The target is shikimate kinase from Bacillota, possibly a single domain of it: MDNREVALKEKSIVFIGFMGVGKTTIGRLVAKKLYRDFIDIDEEIEKEFNMPVSQIFSEMGEKVFREKEKELIVKKCRQKLHIISVGGGAFLQEEIRKECLSSSIVFFLDLSWESWRERISVIIDSRPVLQGKTLAEIEELYNNRQEVYSNHHSKIQVDNLSMEEIANHIVDSLKLAWELDS

The starting design is a 67-residue minibinder: QEIKLYVEKESLKEAKELAEEEGGKYKKFLELVDKYLKEDEIVIEDKEDAALFVASSALLKYIKRKR

A model of the two together, with the target as the first chain:
Amino acid sequence: MDNREVALKEKSIVFIGFMGVGKTTIGRLVAKKLYRDFIDIDEEIEKEFNMPVSQIFSEMGEKVFREKEKELIVKKCRQKLHIISVGGGAFLQEEIRKECLSSSIVFFLDLSWESWRERISVIIDSRPVLQGKTLAEIEELYNNRQEVYSNHHSKIQVDNLSMEEIANHIVDSLKLAWELDS
Amino acid sequence: QEIKLYVEKESLKEAKELAEEEGGKYKKFLELVDKYLKEDEIVIEDKEDAALFVASSALLKYIKRKR
Repeated sequence: MDNREVALKEKSIVFIGFMGVGKTTIGRLVAKKLYRDFIDIDEEIEKEFNMPVSQIFSEMGEKVFREKEKELIVKKCRQKLHIISVGGGAFLQEEIRKECLSSSIVFFLDLSWESWRERISVIIDSRPVLQGKTLAEIEELYNNRQEVYSNHHSKIQVDNLSMEEIANHIVDSLKLAWELDS
Repeated sequence: QEIKLYVEKESLKEAKELAEEEGGKYKKFLELVDKYLKEDEIVIEDKEDAALFVASSALLKYIKRKR
């Protein structure tokens, strides 16, 4: 196929980006404004295992988490009319990258290191994976992940914008893209 | 109802090259790109310009990756 071509306006939308940039908040707002289903892949995995991601890693192993992550993302990005937020490490898996880029429209939500660092106290409190790292280790992780996020269809620098402003902009842009495609 | 979308100059140049390969339906996008490439720092404050840039960039990259 190309699948006789799921129409552009029906394709799922995937948000990628570093942890703490607002993928889930922005994704929910976009889904609400478009009257579409929203899924945060990490939250869905937590529901299925009935435990937090950190506990899945410690009790069942990272491999179990990563295989479930791949299964869900590949399934969901092939579906129509979903707005999907994926975890910050999801695009490390090549199969996820290839499938999302071929089956959906991938938006990279890019927050500069400086802006991200200004948020660090809020982000760390909600992200246990960062709590054992120095600032230098976190910056190295950020930089390594930015290379992976170069695999996208559109990049939006989110610096200096509110979540609502970003969501409105994405919705306006999608509607225009749908008009251009028709 | 102001927006400020910061755009990297290299991203705008990449989008221009892709649009030139695709031709006529991206004419308005090419006009927008030419308007903004004159600036050293690219900040799009016009709401319609920002939406056109993001929409056209997404479509152009989507088309390229399918090929």

All structures and binding outcomes here are computed predictions, not laboratory measurements.

True or false: I3E strengthens predicted binding over the starting design, which is the current lead. False; binding is predicted to weaken. Ile3, in a binder loop, rests against the target's His169, whereas the Glu3 variant cannot be placed reliably. A charged carboxylate is probably a poor replacement for this nonpolar contact.

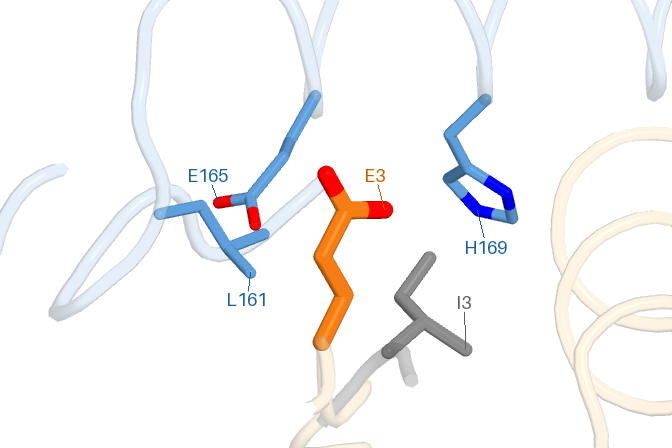
I3E laid onto the earlier design's pose near target Leu161, Glu165 and His169, with the old side chain gray, the new one orange and target residues blue. Only one of the repeated predictions is pictured each time, with dashes for its possible hydrogen bonds; a bond that most other predictions lack is treated as absent in the text.

True or false: with K66R, the binder is predicted to bind less well than the current lead. False; it is expected to bind about as well. Lys66, in the binder's third helix, only grazes the target's Asp2, and Arg66 finds no lasting partner. Exchanging positive side chains at this fringe seems to matter little, and the lead stays.

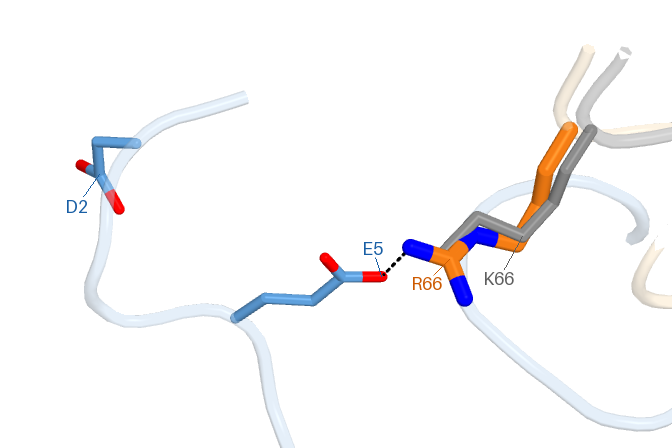
K66R with target Asp2 and Glu5.

Is predicted binding enhanced in the K4S/A55N variant? No, it is diminished. The binder's loop residue Lys4 only brushes the target's Leu161, while Ala55 in helix 3 nestles against the target's Leu176 and Ala177. The variant has no dependable pose. A larger, polar Asn may suit that greasy patch poorly, but the two substitutions cannot be separated.

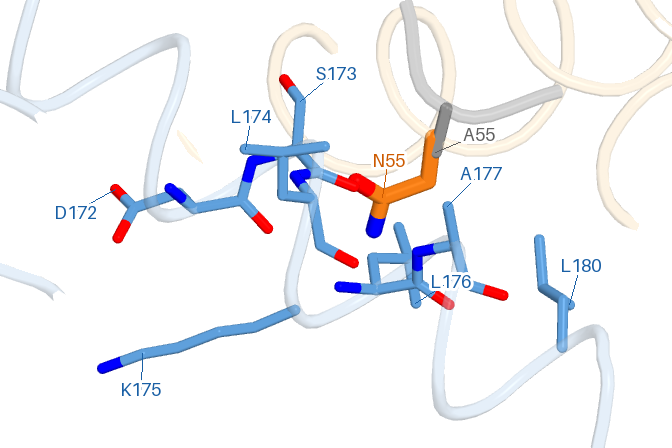
A55N laid onto the earlier design's pose near target Ser173, Leu176 and Ala177.

What is the predicted binding consequence of A55L? Reduced binding. Leucine preserves the nonpolar character of the binder's Ala55, yet the placement against the target's Leu176 and Ala177 becomes uncertain. This suggests that the helices approach too closely here for much more than a methyl group.

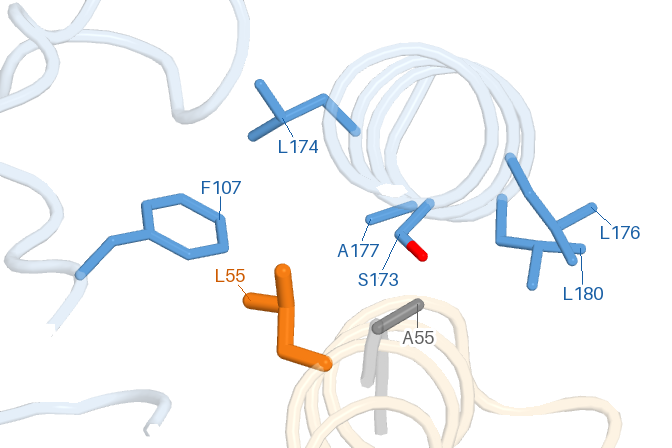
A55L with target Ser173, Leu176 and Ala177.

True or false: L52Y/A55I strengthens predicted binding. False; it gets weaker. The binder's Leu52 and Ala55, one helical turn apart, both lean on the target's Leu176. With both enlarged, no convincing complex emerges. Crowding is plausible, though either substitution could be responsible.

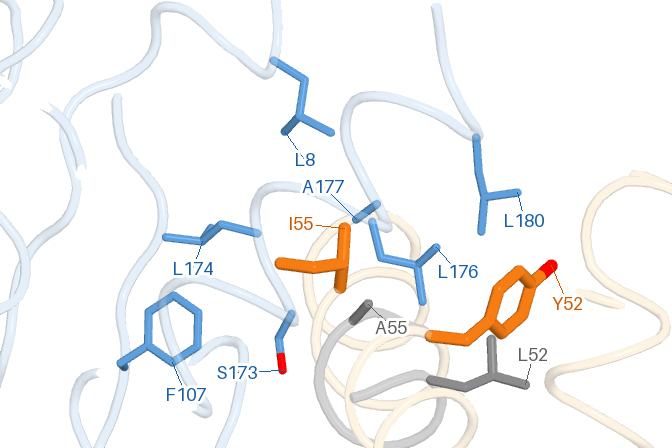
L52Y/A55I with target Ser173, Leu176 and Ala177.

True or false: with A58H, predicted binding falls below that of the current lead. True; it is expected to bind less well. Ala58, in binder helix 3, makes only glancing contact with the target's His153 and Ser154. With histidine there, the binding mode is unresolved, perhaps because a rigid, polar ring is ill matched to the available space.

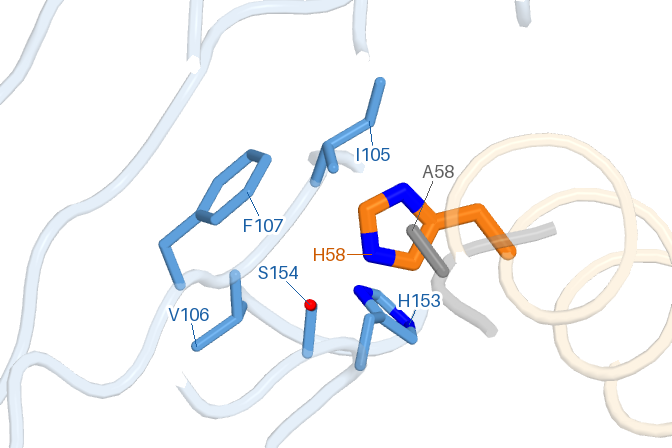
A58H with target Ile105, Phe107, His153 and Ser154.

Does V54K enhance predicted binding? No, it diminishes it. Val54, in binder helix 3, lies against the target's His169 and Ser173, and the lysine variant finds no clear position on the target. Confining a long, charged side chain where compact valine sat is probably costly.

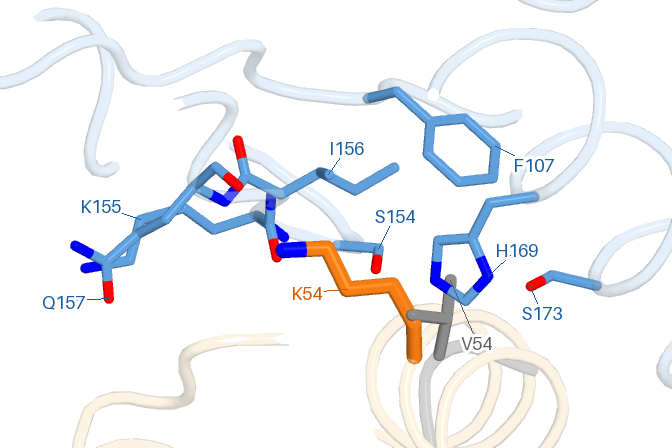
V54K laid onto the earlier design's pose near target Ile156, His169 and Ser173.

What does E8W/A58Y do to predicted binding? It reduces it. The binder's loop residue Glu8 forms a salt bridge with the target's Lys155, although it also sits near the like-charged Asp110. Tryptophan cannot make that bridge, and tyrosine brings a large ring to position 58. The variant's docking is too uncertain to show which matters.

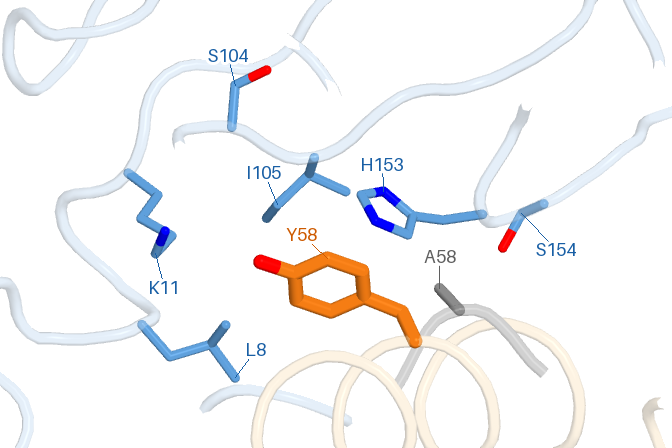
A58Y with target Ile105, His153 and Ser154.

True or false: A58I strengthens predicted binding. True; it improves greatly, and this variant becomes the current lead. Where alanine scarcely reached the target, Ile58 presses into the target's Ile105, Phe107 and Ser154. It appears to fill a hydrophobic hollow that suits an aliphatic chain better than a ring. Elsewhere, the binder's Ile3 gains the target's Leu161, and its Tyr62 switches its hydrogen bond from the target's Lys11 to the Ser104 backbone.

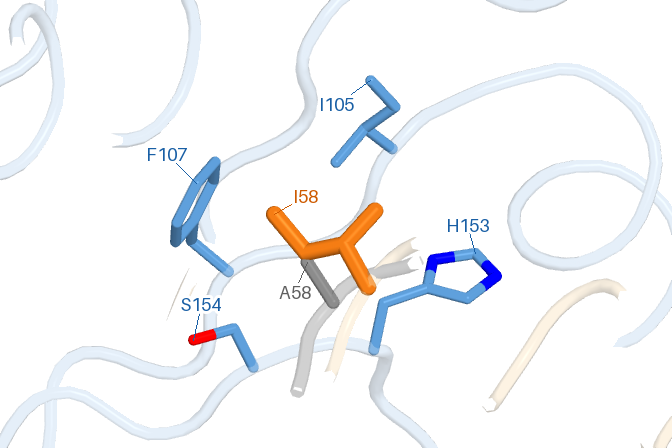
A58I with target Ile105, Phe107, His153 and Ser154.

True or false: with A55D, the binder is expected to bind less well than the current lead. True, and by a wide margin. The binder's Ala55 fitted against the target's Leu176 and Ala177, but aspartate leaves no trustworthy pose. It probably adds both unwanted bulk and a charge that is hard to bury.

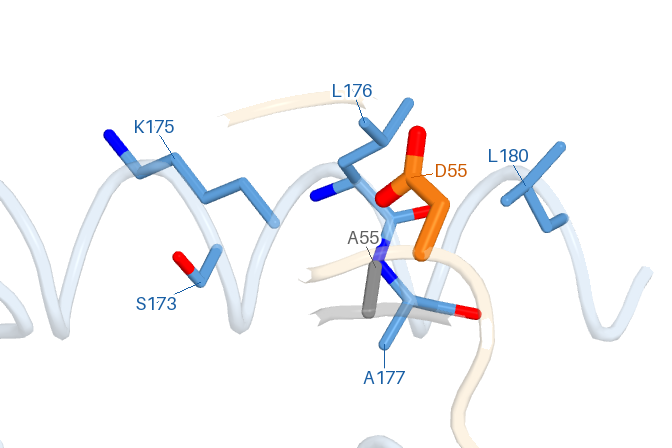
A55D laid onto the earlier design's pose near target Leu176, Ala177 and Leu180.

Is predicted binding enhanced by L5S/I58M? No, it is essentially unaltered, and the lead is kept. The binder's loop residue Leu5 only skims the target's His169, and serine makes no persistent contact. Met58 retains the target's Ile105, Phe107 and Ser154 and adds His153, suggesting that a flexible nonpolar chain can also fill the hollow.

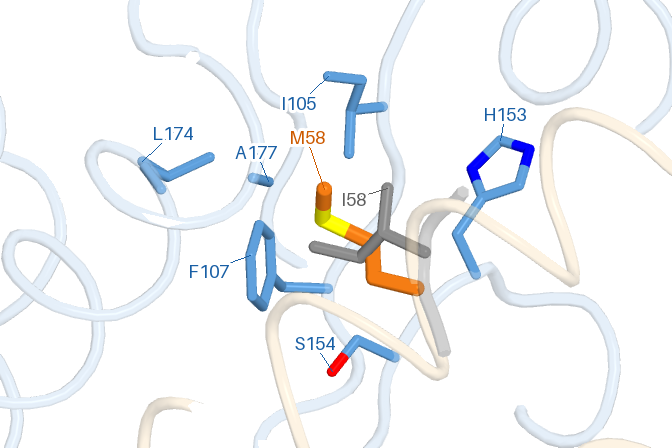
I58M with target Ile105, Phe107, His153 and Ser154.

How does A51Y affect predicted binding? It reduces it sharply. Ala51, in binder helix 3, touches the target's Asp172. Tyrosine keeps that contact, adds a hydrogen bond to it and reaches the target's His169. However, the binder's Gln1 loses the target's Glu165, and its Lys25 loses a hydrogen bond to the target's Leu180 backbone. The ring may shift the binder's seating, though the contacts do not clearly explain so large a drop.

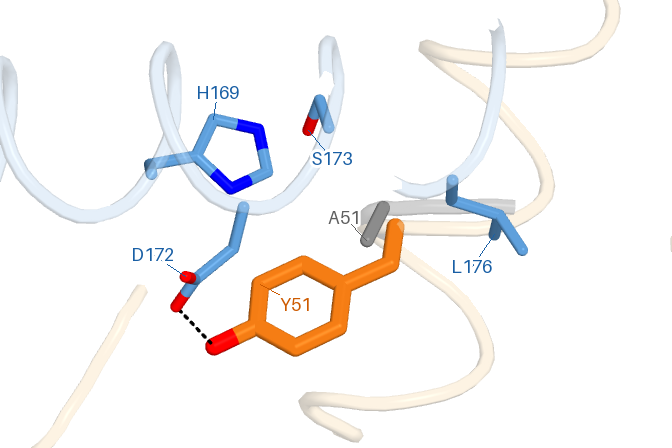
A51Y with target His169 and Asp172.

True or false: A55I/R65K strengthens predicted binding. False; it becomes much weaker. In the lead, the binder's Ala55 meets the target's Leu176 and Ala177, and Arg65, further along helix 3, meets the target's Ser102. The variant has no credible placement. Earlier results make bulk at 55 the likelier cause, but Lys65 is not tested alone.

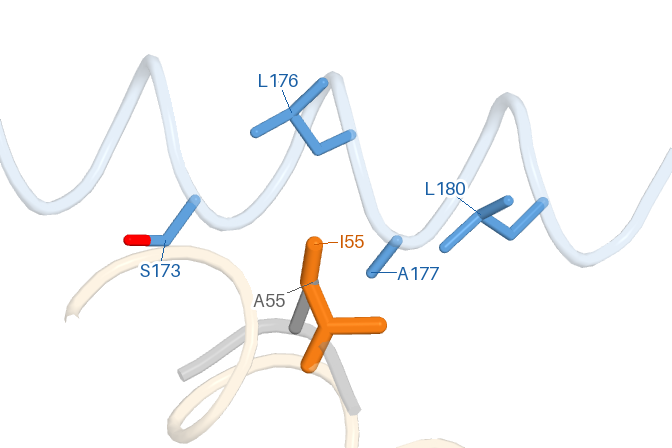
A55I with target Leu176, Ala177 and Leu180.

True or false: Y62F leaves the binder with weaker predicted binding than the current lead. False; it is expected to bind better and becomes the new lead. Tyr62, in binder helix 3, sits among the target's Leu8, Lys11 and His153 and hydrogen-bonds to the Ser104 backbone. Phenylalanine gives up that bond, keeps the three neighbours and adds the target's Ile105. Nonpolar fit seems to be worth more here than the hydroxyl.

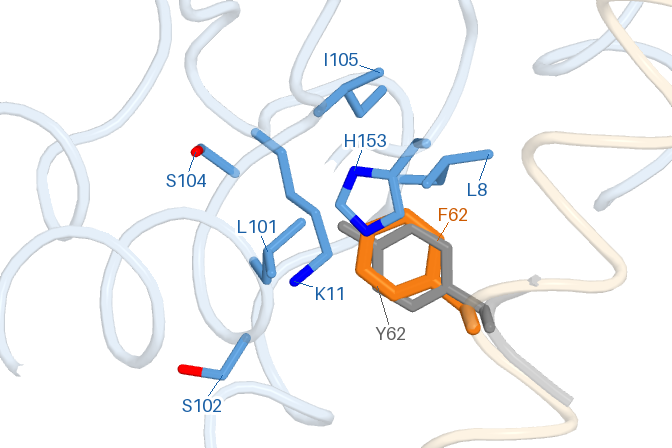
Y62F with target Leu8, Lys11, Ser104, Ile105 and His153.

Is predicted binding enhanced by Q1L/Y26F? Yes, and both substitutions are carried forward. The binder's terminal Gln1 contacts the target's Asn160 and makes a backbone hydrogen bond to Glu165, whereas Leu1 only brushes the target's Leu161 and Glu165. Binder loop position 26 has no regular target contact with either ring. The contacts do not explain the gain, and neither substitution can be credited alone.

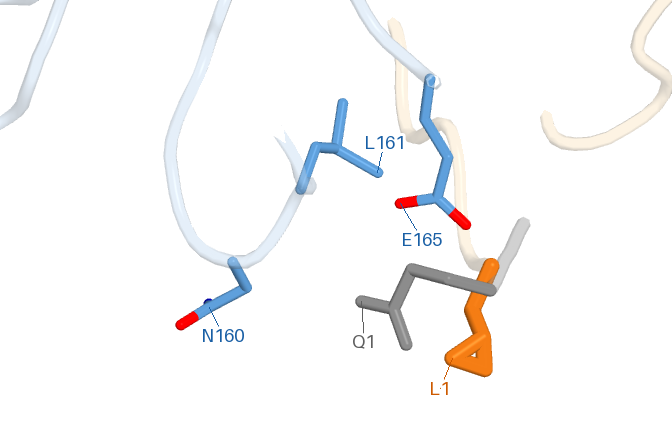
Q1L with target Asn160, Leu161 and Glu165.

What is the predicted binding consequence of K25R/I58A? Greatly reduced binding. The binder's loop residue Lys25 lightly touches the target's Leu180 and Asp181, and arginine gains a hydrogen bond to the Leu180 backbone. Ala58, though, loses the target's Phe107 and hardly reaches Ile105, which the binder's Phe62 also loses. The emptied hollow is the likely cause.

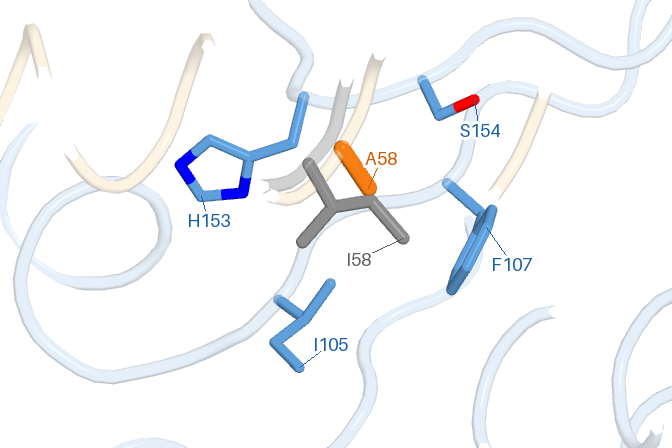
I58A from the K25R/I58A variant, with target Ile105, Phe107, His153 and Ser154.

True or false: I58A alone strengthens predicted binding. False; it gets far weaker. The binder's Ala58 again only grazes the target's Ile105, His153 and Ser154. Its Phe62 loses the target's Ile105, its Ile3 loses Leu161, and its Tyr6 loses a backbone hydrogen bond to Gln157. Shortening residue 58 is thus enough for a large loss without K25R.

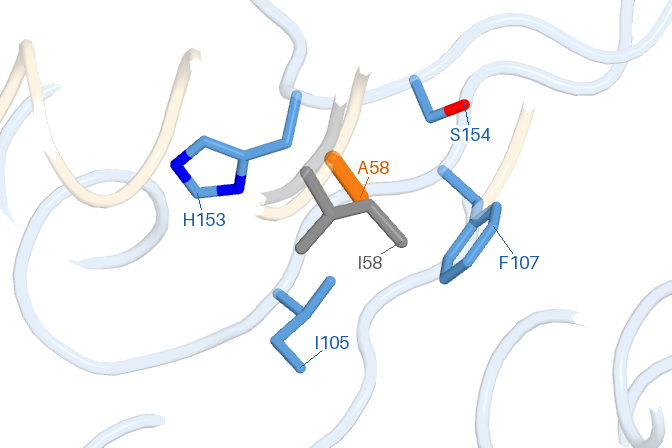
I58A with target Ile105, Phe107, His153 and Ser154.

The best design overall carries Q1L/Y26F/A58I/Y62F, has a confidently modelled interface and is predicted to bind far better than the start: LEIKLYVEKESLKEAKELAEEEGGKFKKFLELVDKYLKEDEIVIEDKEDAALFVASSILLKFIKRKR

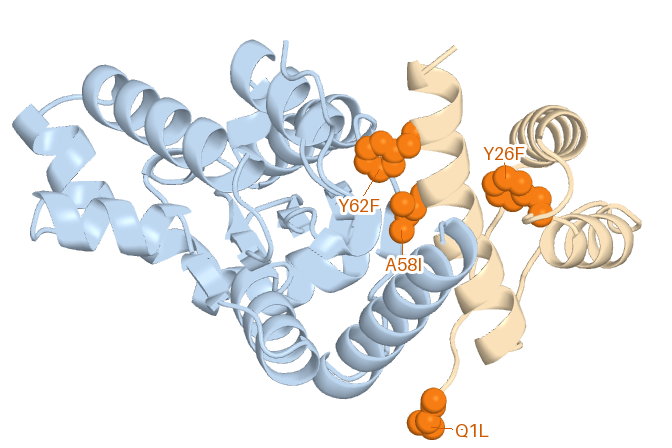
The final complex, with the target pale blue, the binder pale orange and side chains that differ from the start as orange spheres.

The predictions favor a binder whose third helix presents a closely fitted nonpolar face. Position 58 needs a sizeable aliphatic side chain against the target's Ile105 and Phe107: isoleucine, or apparently methionine, rather than alanine or histidine. Position 62 favors phenylalanine over tyrosine among the target's Leu8, Lys11, Ile105 and His153. Position 55 is best left as alanine against the target's Leu176 and Ala177, and position 51 fares far better with alanine than with tyrosine.

Around this core, the binder's Val54 meets the target's Ile156 and Ser173, and its Ile3 meets Leu161 and His169. The binder's Leu52 and Leu59 cover the target's Leu176 and Leu180, while its Tyr6 and Ser57 hydrogen-bond to the target's Gln157 and His153. The predictions disfavor charges at binder positions 3, 54 and 55, extra bulk at 51 and 55, and an unfilled hollow at 58. An added hydrogen bond does not appear to make up for a poorer fit.